User: This minibinder is designed against a Peptidase M12B domain-containing protein from Pseudomonas. How does it sit?

Target: MFIYLFCHDDLDEGYRRIIYRDYLKDLMFELEQVFQREIIVELHYAIPGLTDLSYKTELGEERRSLDAFASRGAAFAQENDLSYRHNYRYGLITRDGISSSMHGLALVGRSFFLASVQGYQHIAHELGHTFNASHEYAEVTLGVPPKQTCMYEVNNPLYAKDYRFSDANRSRMAEFLASVE

Starting design: MPEYELFPDRPGLDLAGRVEQLIRQLARVAEDDPELLDEYRRRIRAARSYREADRLFDEGVDEALSRQ

Predicted starting complex, target first:
């Protein structure tokens, strides 16, 4: 299963390695457990008309940026051998949030999402939404320190962050993928 | 940025599974550099802990990207 991430031009060059190290390495391992298959993530950058998308909006207009990315990303994938499949995912990874209140946006069962690097869990969070994960089933695991799982809605700085989905969300994601394959 | 928590809480995960997953990911990053990939494949497979395997992966990614 392929996940294509498009690094926005506002991310500095150092983020290419940081994204693998701090955002993806452990997420990819979690997704292999959830979906019971190999997960391959590809980073793409410096793509005129795609990675330069003006994604910041006023509050309440954030869907426009997702739709714009989906349109441009679909065109790019068709032109450049990035095979479109209903179980593949395509993310625009941004330095900043879409608006003052939103660091990412995704729709259930849709292939495209937006996520900022402002939170370590944002990529995992939005990717989970595309596979039917829900805030309603998010958990904080007991430990020292306590850990927030990926679908937790509020980033508490007193909690550690985990690239794990809750058991409930793992089941939702696996069932969703099975239902569309 | 807040420090990321490690994986040690995943029962049933073994070092061999982590190693092979890291090698698959590095192969995508280093697809244009088979000698680099062969070196890090050997070193990651020889790792004796998650921490060592993860460090070697991070090093391999840094090396591969610096050559692009």
């Amino acid at each position: 299963m392929f996940i294509y991430l498009f690094c926005h031009d506002d991310l500095d060059e150092g983020y290419r390695r940081i994204i693998y190290r701090d955002y993806l390495k452990d997420l990819m391992f979690e997704l292999e457990q959830v979906f019971q298959r190999e997960i391959i993530v590809e980073l793409h950058y410096a793509i005129p008309g795609l990675t330069d998308l003006s994604y910041k909006t006023e509050l309440g207009e954030e869907r426009r940026s997702l739709d714009a990315f989906a349109s441009r990303g679909a065109a790019f994938a068709q032109e450049n051998d990035l095979s479109y499949r209903h179980n593949y995912r395509y993310g625009l990874i941004t330095r900043d949030g879409i608006s003052s209140s939103m660091h990412g946006l995704a729709l259930v069962g849709r292939s495209f999402f937006l996520a900022s690097v402002q939170g370590y869990q944002h990529i995992a969070h939005e990717l989970g939404h595309t596979f039917n994960a829900s805030h309603e089933y998010a958990e904080v695991t007991l430990g020292v320190p306590p850990k927030q799982t990926c679908m937790y809605e509020v980033n508490n700085p007193l909690y550690a962050k985990d690239y794990r989905f809750s058991d409930a969300n793992r089941s939702r994601m696996a069932e969703f993928l099975a239902s569309v394959e | 940025m807040p420090e990321y928590e490690l994986f040690p809480d995943r029962p049933g995960l073994d070092l061999a599974g982590r190693v092979e997953q890291l090698i698959r990911q590095l192969a995508r990053v280093a697809e244009d550099d088979p000698e680099l990939l062969d070196e890090y494949r050997r070193r990651i497979r020889a790792a004796r802990s998650y921490r060592e395997a993860d460090r070697l992966f991070d090093e391999g990614v840094d090396e591969a990207l610096s050559r692009q």

Reply: The structures and binding effects here are model predictions, so experiments might show something different. The binder's first and third helices lie against a target helix running from Arg16 to Gln33. The first meets the target's Tyr20, Lys25, Asp26, Met28, Phe29 and Glu32, and reaches the strand carrying Ile40 and Glu42. The third brings acidic and hydrophobic side chains to the target's Arg16, Arg17, Tyr20, Arg21 and Lys25. I'll compare each mutant with the best design so far, called the reference.

User: Tyr4, in the binder's opening loop, rests on target Tyr163, and Gly17, in its first helix, grazes target Phe29. How does Y4D+G17K look for binding?

Reply: Promising: predicted binding improves, and this becomes the reference. Lys17 lies against target Phe29, while Asp4 finds no steady partner. The pose shifts, separating binder Pro2 from target Tyr120 and binder Arg10 from target Glu30. Lysine may add packing that glycine cannot, but neither substitution can be credited alone.

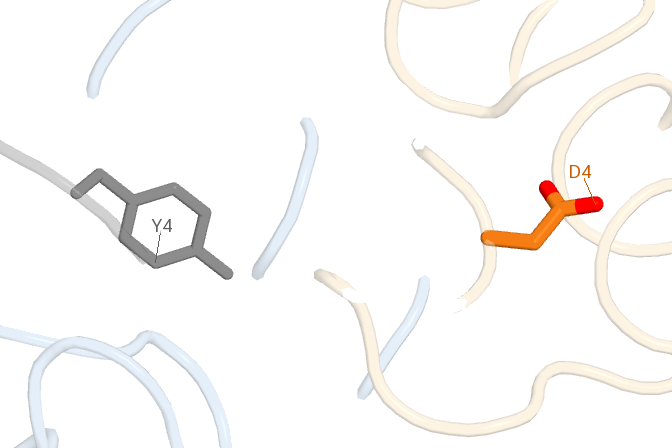
Y4D, with the old binder overlaid on the new pose, the old side chain gray and the new orange; target residues, blue in close-ups, are too distant to appear. Only one of the repeated predictions is pictured each time, with dashes for its possible hydrogen bonds; the discussion ignores those that don't recur across predictions.

User: Tyr50, in the binder's third helix, only brushes target Phe29. Tell me whether Y50R affects binding.

Reply: It seems to: modelled binding improves, so Arg50 is carried forward. It forms a salt bridge with target Asp26, probably a better use of this position than a marginal aromatic contact.

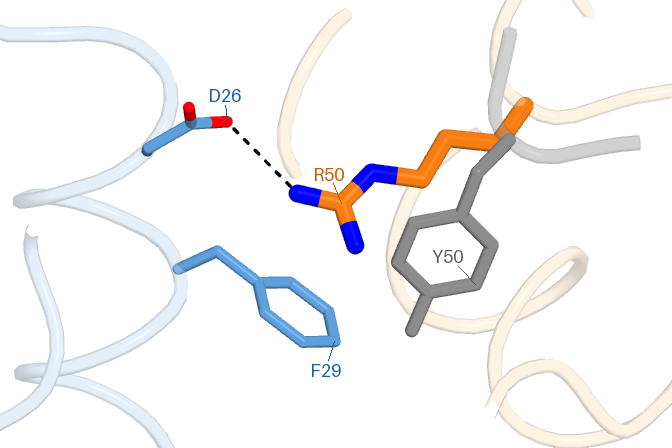
Y50R with target Asp26 and Phe29.

User: Binder Gln21 sits against target Met28 and Glu32. Binder Asp58 touches target Arg21 and pairs with target Lys25. Is the binder worse than the reference after Q21Y+D58E?

Reply: Yes, it is predicted to bind far worse, with no reliable pose. Tyrosine could crowd the target helix, or the longer glutamate could misplace its charge; the pair doesn't reveal which matters.

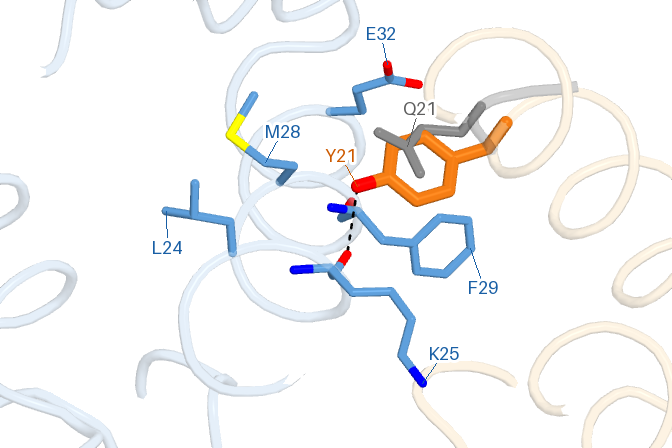
Q21Y with target Met28, Phe29 and Glu32.

User: Binder Arg50 pairs with target Asp26, while binder Asp54 lies against target Lys25, close to that same Asp26. How does R50Y+D54Q look?

Reply: Very poor: computed binding deteriorates sharply, and the binder's placement becomes uncertain. Two charges disappear together. Since an earlier design holds its pose with Tyr50, that reversal alone seems an unlikely explanation.

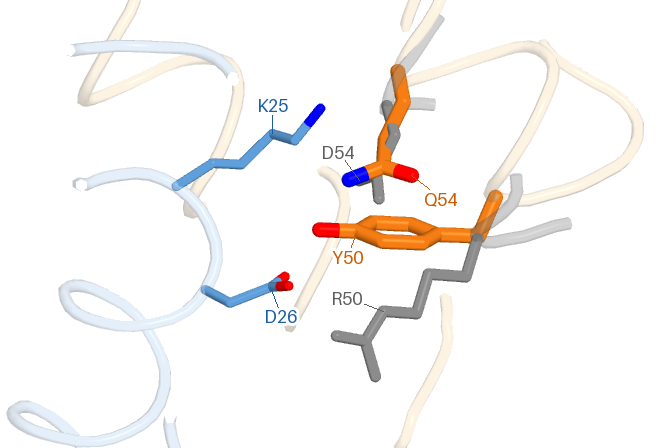
R50Y+D54Q overlaid on the earlier pose, with target Lys25 and Asp26.

User: Leu65, late in the binder's third helix, rests on target Arg16 and Arg17. Does L65E affect binding?

Reply: It seems to: predicted binding weakens greatly, leaving no dependable pose. Glutamate looks like a natural partner for arginines, but their side chains also have long hydrocarbon stretches, and covering those may be what leucine contributes.

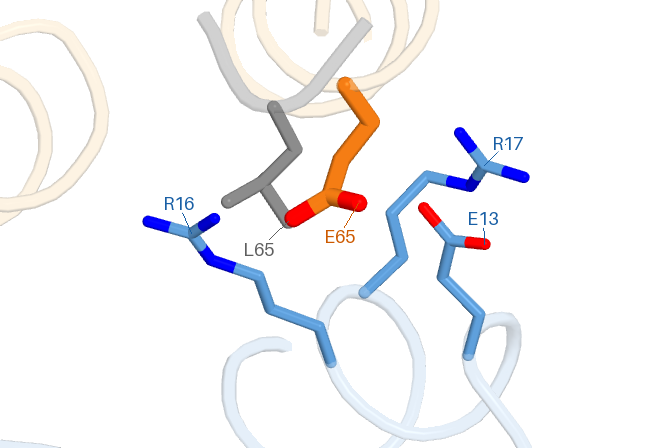
L65E with target Glu13, Arg16 and Arg17.

User: Binder Lys17 touches target Phe29. Binder Arg18 lies against the target's Lys25, Asp26 and Phe29, forming a salt bridge with the aspartate. Is binding worse after K17R+R18V?

Reply: Yes, much worse in the prediction, and no convincing pose emerges. Valine has neither the reach nor the charge to pair with target Asp26, which makes it the likelier cause, though K17R may contribute.

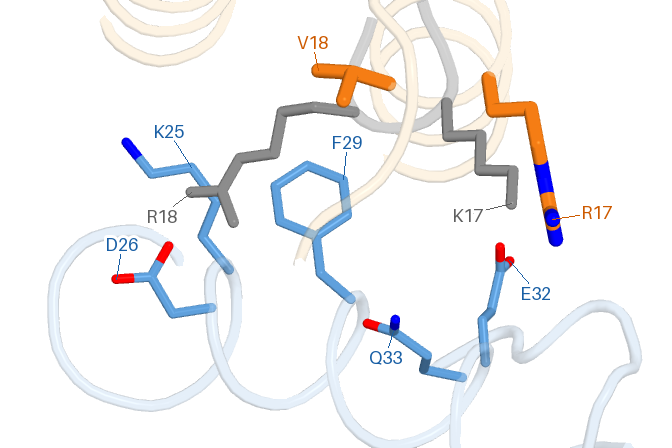
K17R+R18V with target Lys25, Asp26 and Phe29.

User: Back to binder Gln21, against target Met28 and Glu32. How does Q21T look for binding?

Reply: Very promising: predicted binding improves greatly, making this the reference. Thr21 nestles against the target's Met28, Phe29 and Glu32, and hydrogen-bonds to the glutamate. A compact side chain with both a methyl and a hydroxyl plausibly suits this partly hydrophobic, partly polar spot. Elsewhere, binder Gln25 gains contact with target Val41, binder Arg18 packs less against target Asp26, and binder Asp54 is no longer close to that like charge.

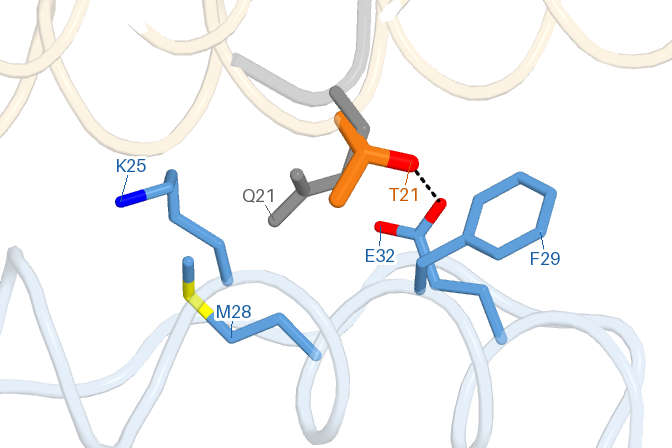
Q21T with target Met28, Phe29 and Glu32.

User: Binder Asp54 still lies against target Lys25. Tell me whether D54Q alone affects binding.

Reply: It appears to: modelled binding weakens drastically, and the pose is no longer trustworthy. This substitution may therefore be enough to explain the loss with R50Y+D54Q. A short acidic side chain probably suits the positive surroundings of target Lys25, even without a salt bridge.

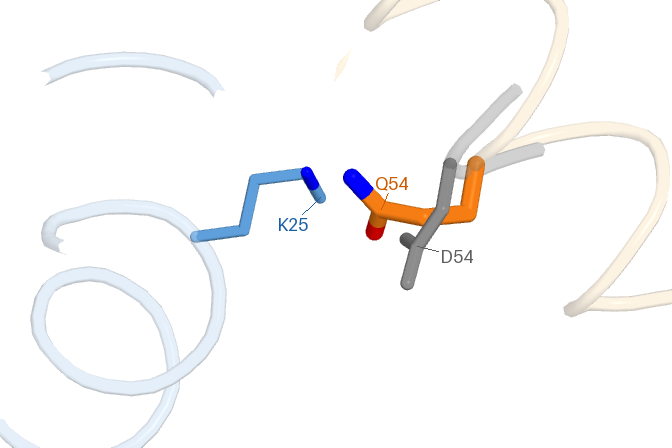
D54Q overlaid on the earlier pose, with target Lys25.

User: Arg24, in the binder's first helix, forms salt bridges with target Glu32 and Glu38 and leans on target Ile40. Is the binder worse than the reference after R24Q?

Reply: Yes, it is expected to bind far worse, with no well-defined pose. Glutamine is shorter and neutral, so it presumably cannot tie the two acidic residues together as arginine does.

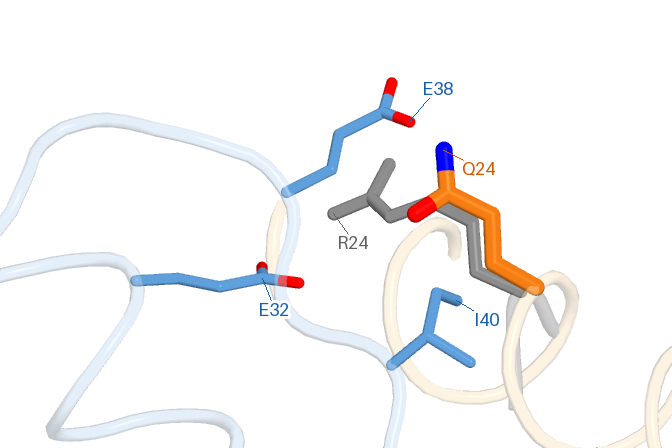
R24Q overlaid on the earlier pose, with target Glu32, Glu38 and Ile40.

User: Binder Gln25 touches the target's Tyr20, Met28 and Val41, and hydrogen-bonds to the Val41 backbone. How does Q25M look?

Reply: Favorable: computed binding improves, and Met25 joins the reference. It fits against the target's Leu24, Lys25, Met28 and Val41. The hydrogen bond is gone, but this hollow between helix and strand is largely hydrophobic, and filling it with a flexible nonpolar chain seems to be worth more.

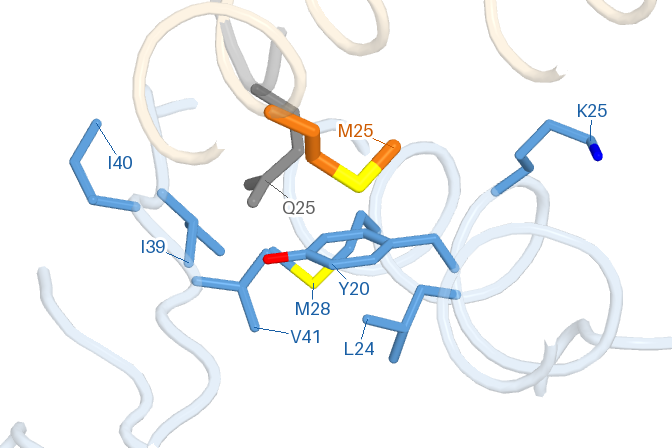
Q25M with target Leu24, Lys25, Met28 and Val41.

User: Binder Met25 now occupies that hollow, while binder Val19 has no steady target contact. Does V19A+M25L affect binding?

Reply: It seems to: predicted binding weakens. Leu25 touches the target's Tyr20, Leu24 and Met28 but misses Lys25 and Val41, and Ala19 stays off the interface. Binder Val61 and Asp62 gain contacts with target Arg17 and Arg21 respectively, while binder Asp54 again nears target Asp26. Leucine may lack methionine's reach, or alanine may loosen the binder's own packing; the effects can't be separated.

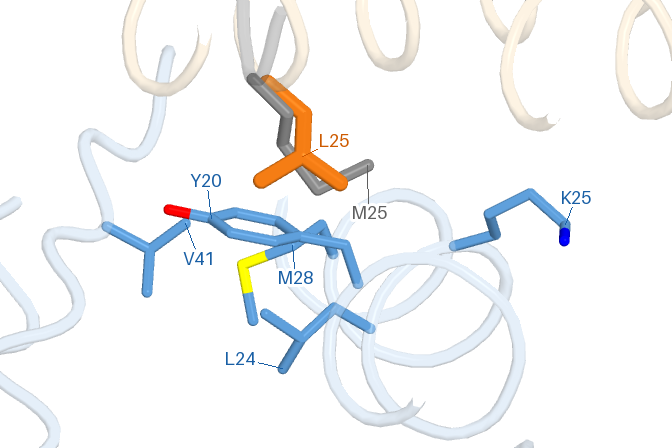
M25L with target Tyr20, Leu24, Met28 and Val41.

User: Val29, in the binder's first helix, sits against target Tyr20. Is binding worse after V29R?

Reply: Yes, far worse according to the model, which gives no reliable pose. A long, charged side chain is probably a poor replacement for a small hydrophobic one against that ring.

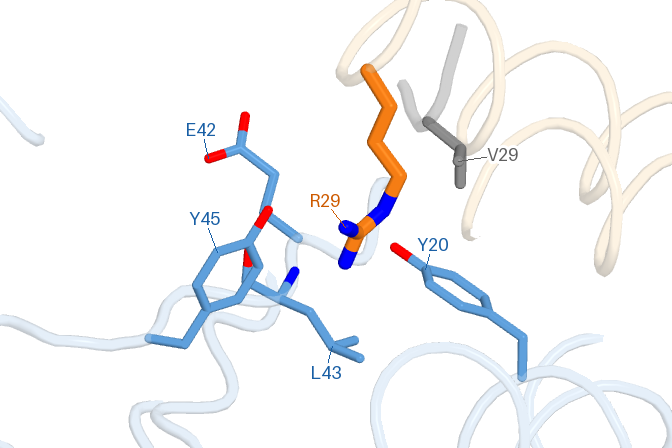
V29R overlaid on the earlier pose, with target Tyr20, Glu42, Leu43 and Tyr45.

User: Binder Leu65 still covers target Arg16 and Arg17. How does L65I look for binding?

Reply: Unremarkable, with predicted binding about unchanged, so the reference keeps leucine. Ile65 touches both arginines, and binder Ser66 gains a hydrogen bond to target Arg17. Taken with L65E, this suggests that hydrophobic character matters more here than exact shape.

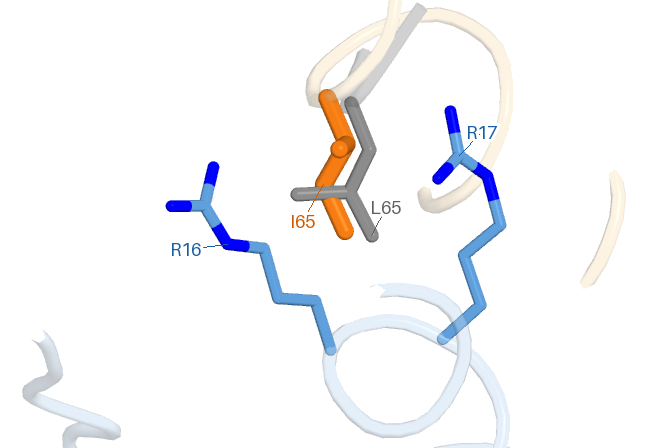
L65I with target Arg16 and Arg17.

User: Binder Arg28 lies along target Ile40 and Glu42, forming a salt bridge with the latter. Tell me whether R28Y affects binding.

Reply: It doesn't appear to: computed binding stays about level, and the reference stands. Tyr28 rests on target Glu42 and Leu43 and hydrogen-bonds to the Leu43 backbone, while binder Val61 picks up target Arg17. These contacts may offset the lost salt bridge.

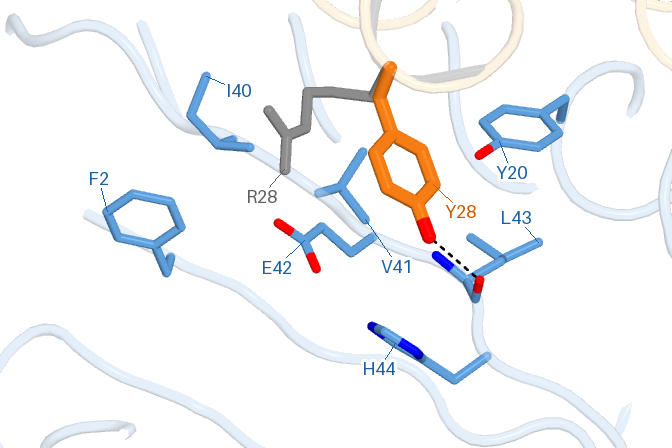
R28Y with target Ile40, Glu42 and Leu43.

User: With binder Arg28 still on target Ile40 and Glu42, is the binder worse after R28K?

Reply: No, it is predicted to bind about the same, and arginine stays. Lys28 preserves both contacts and the salt bridge, so either long basic side chain apparently serves.

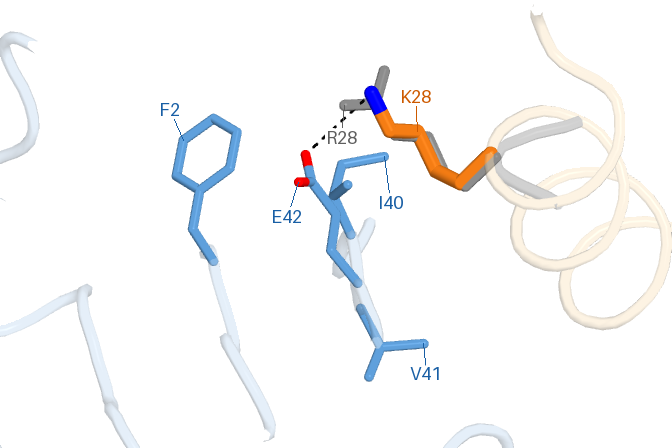
R28K with target Ile40, Val41 and Glu42.

User: Binder Val29 remains against target Tyr20. How does V29D look?

Reply: Very poor: expected binding deteriorates steeply, with no settled pose. Aspartate is close to valine in size, so bulk alone is unlikely to explain the results here. With both charges faring badly, the site seems to favor a nonpolar partner.

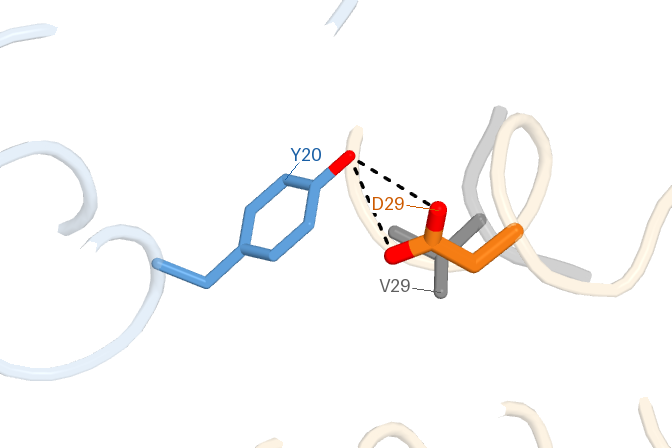
V29D overlaid on the earlier pose, with target Tyr20.

User: Which design comes out best overall?

Reply: The one carrying Y4D+G17K+Y50R+Q21T+Q25M. It has a confidently modelled interface and is predicted to bind far better than the starting design.

Final design: MPEDELFPDRPGLDLAKRVETLIRMLARVAEDDPELLDEYRRRIRAARSRREADRLFDEGVDEALSRQ

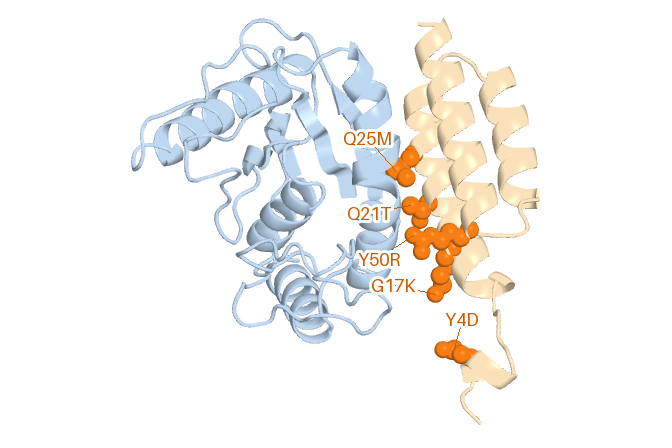
The final complex, with the target pale blue, the binder pale orange and side chains that differ from the start as orange spheres.

User: What does this target want from a binder?

Reply: The predictions favor close hydrophobic packing bordered by matched charges. On the binder's first helix, that means compact Thr21 against target Met28, Phe29 and Glu32, flexible Met25 reaching toward target Leu24 and Val41, and nonpolar Val29 on target Tyr20. On the third, leucine or isoleucine at 65 covers target Arg16 and Arg17, while Phe57 and Val61 also meet target Tyr20, though those two are untested.

For charge, they favor binder Arg24 between target Glu32 and Glu38, binder Arg50 at target Asp26, and binder Asp54 beside target Lys25. Binder Arg18, Asp58 and Asp62 pair with target Asp26, Lys25 and Arg17 respectively, but their individual worth is unresolved. Binder position 28 is more tolerant, accepting arginine, lysine or tyrosine.

The predictions argue against either charge at binder position 29, an acid at 65 despite the neighboring arginines, and neutral glutamine in place of the binder's Arg24 or Asp54.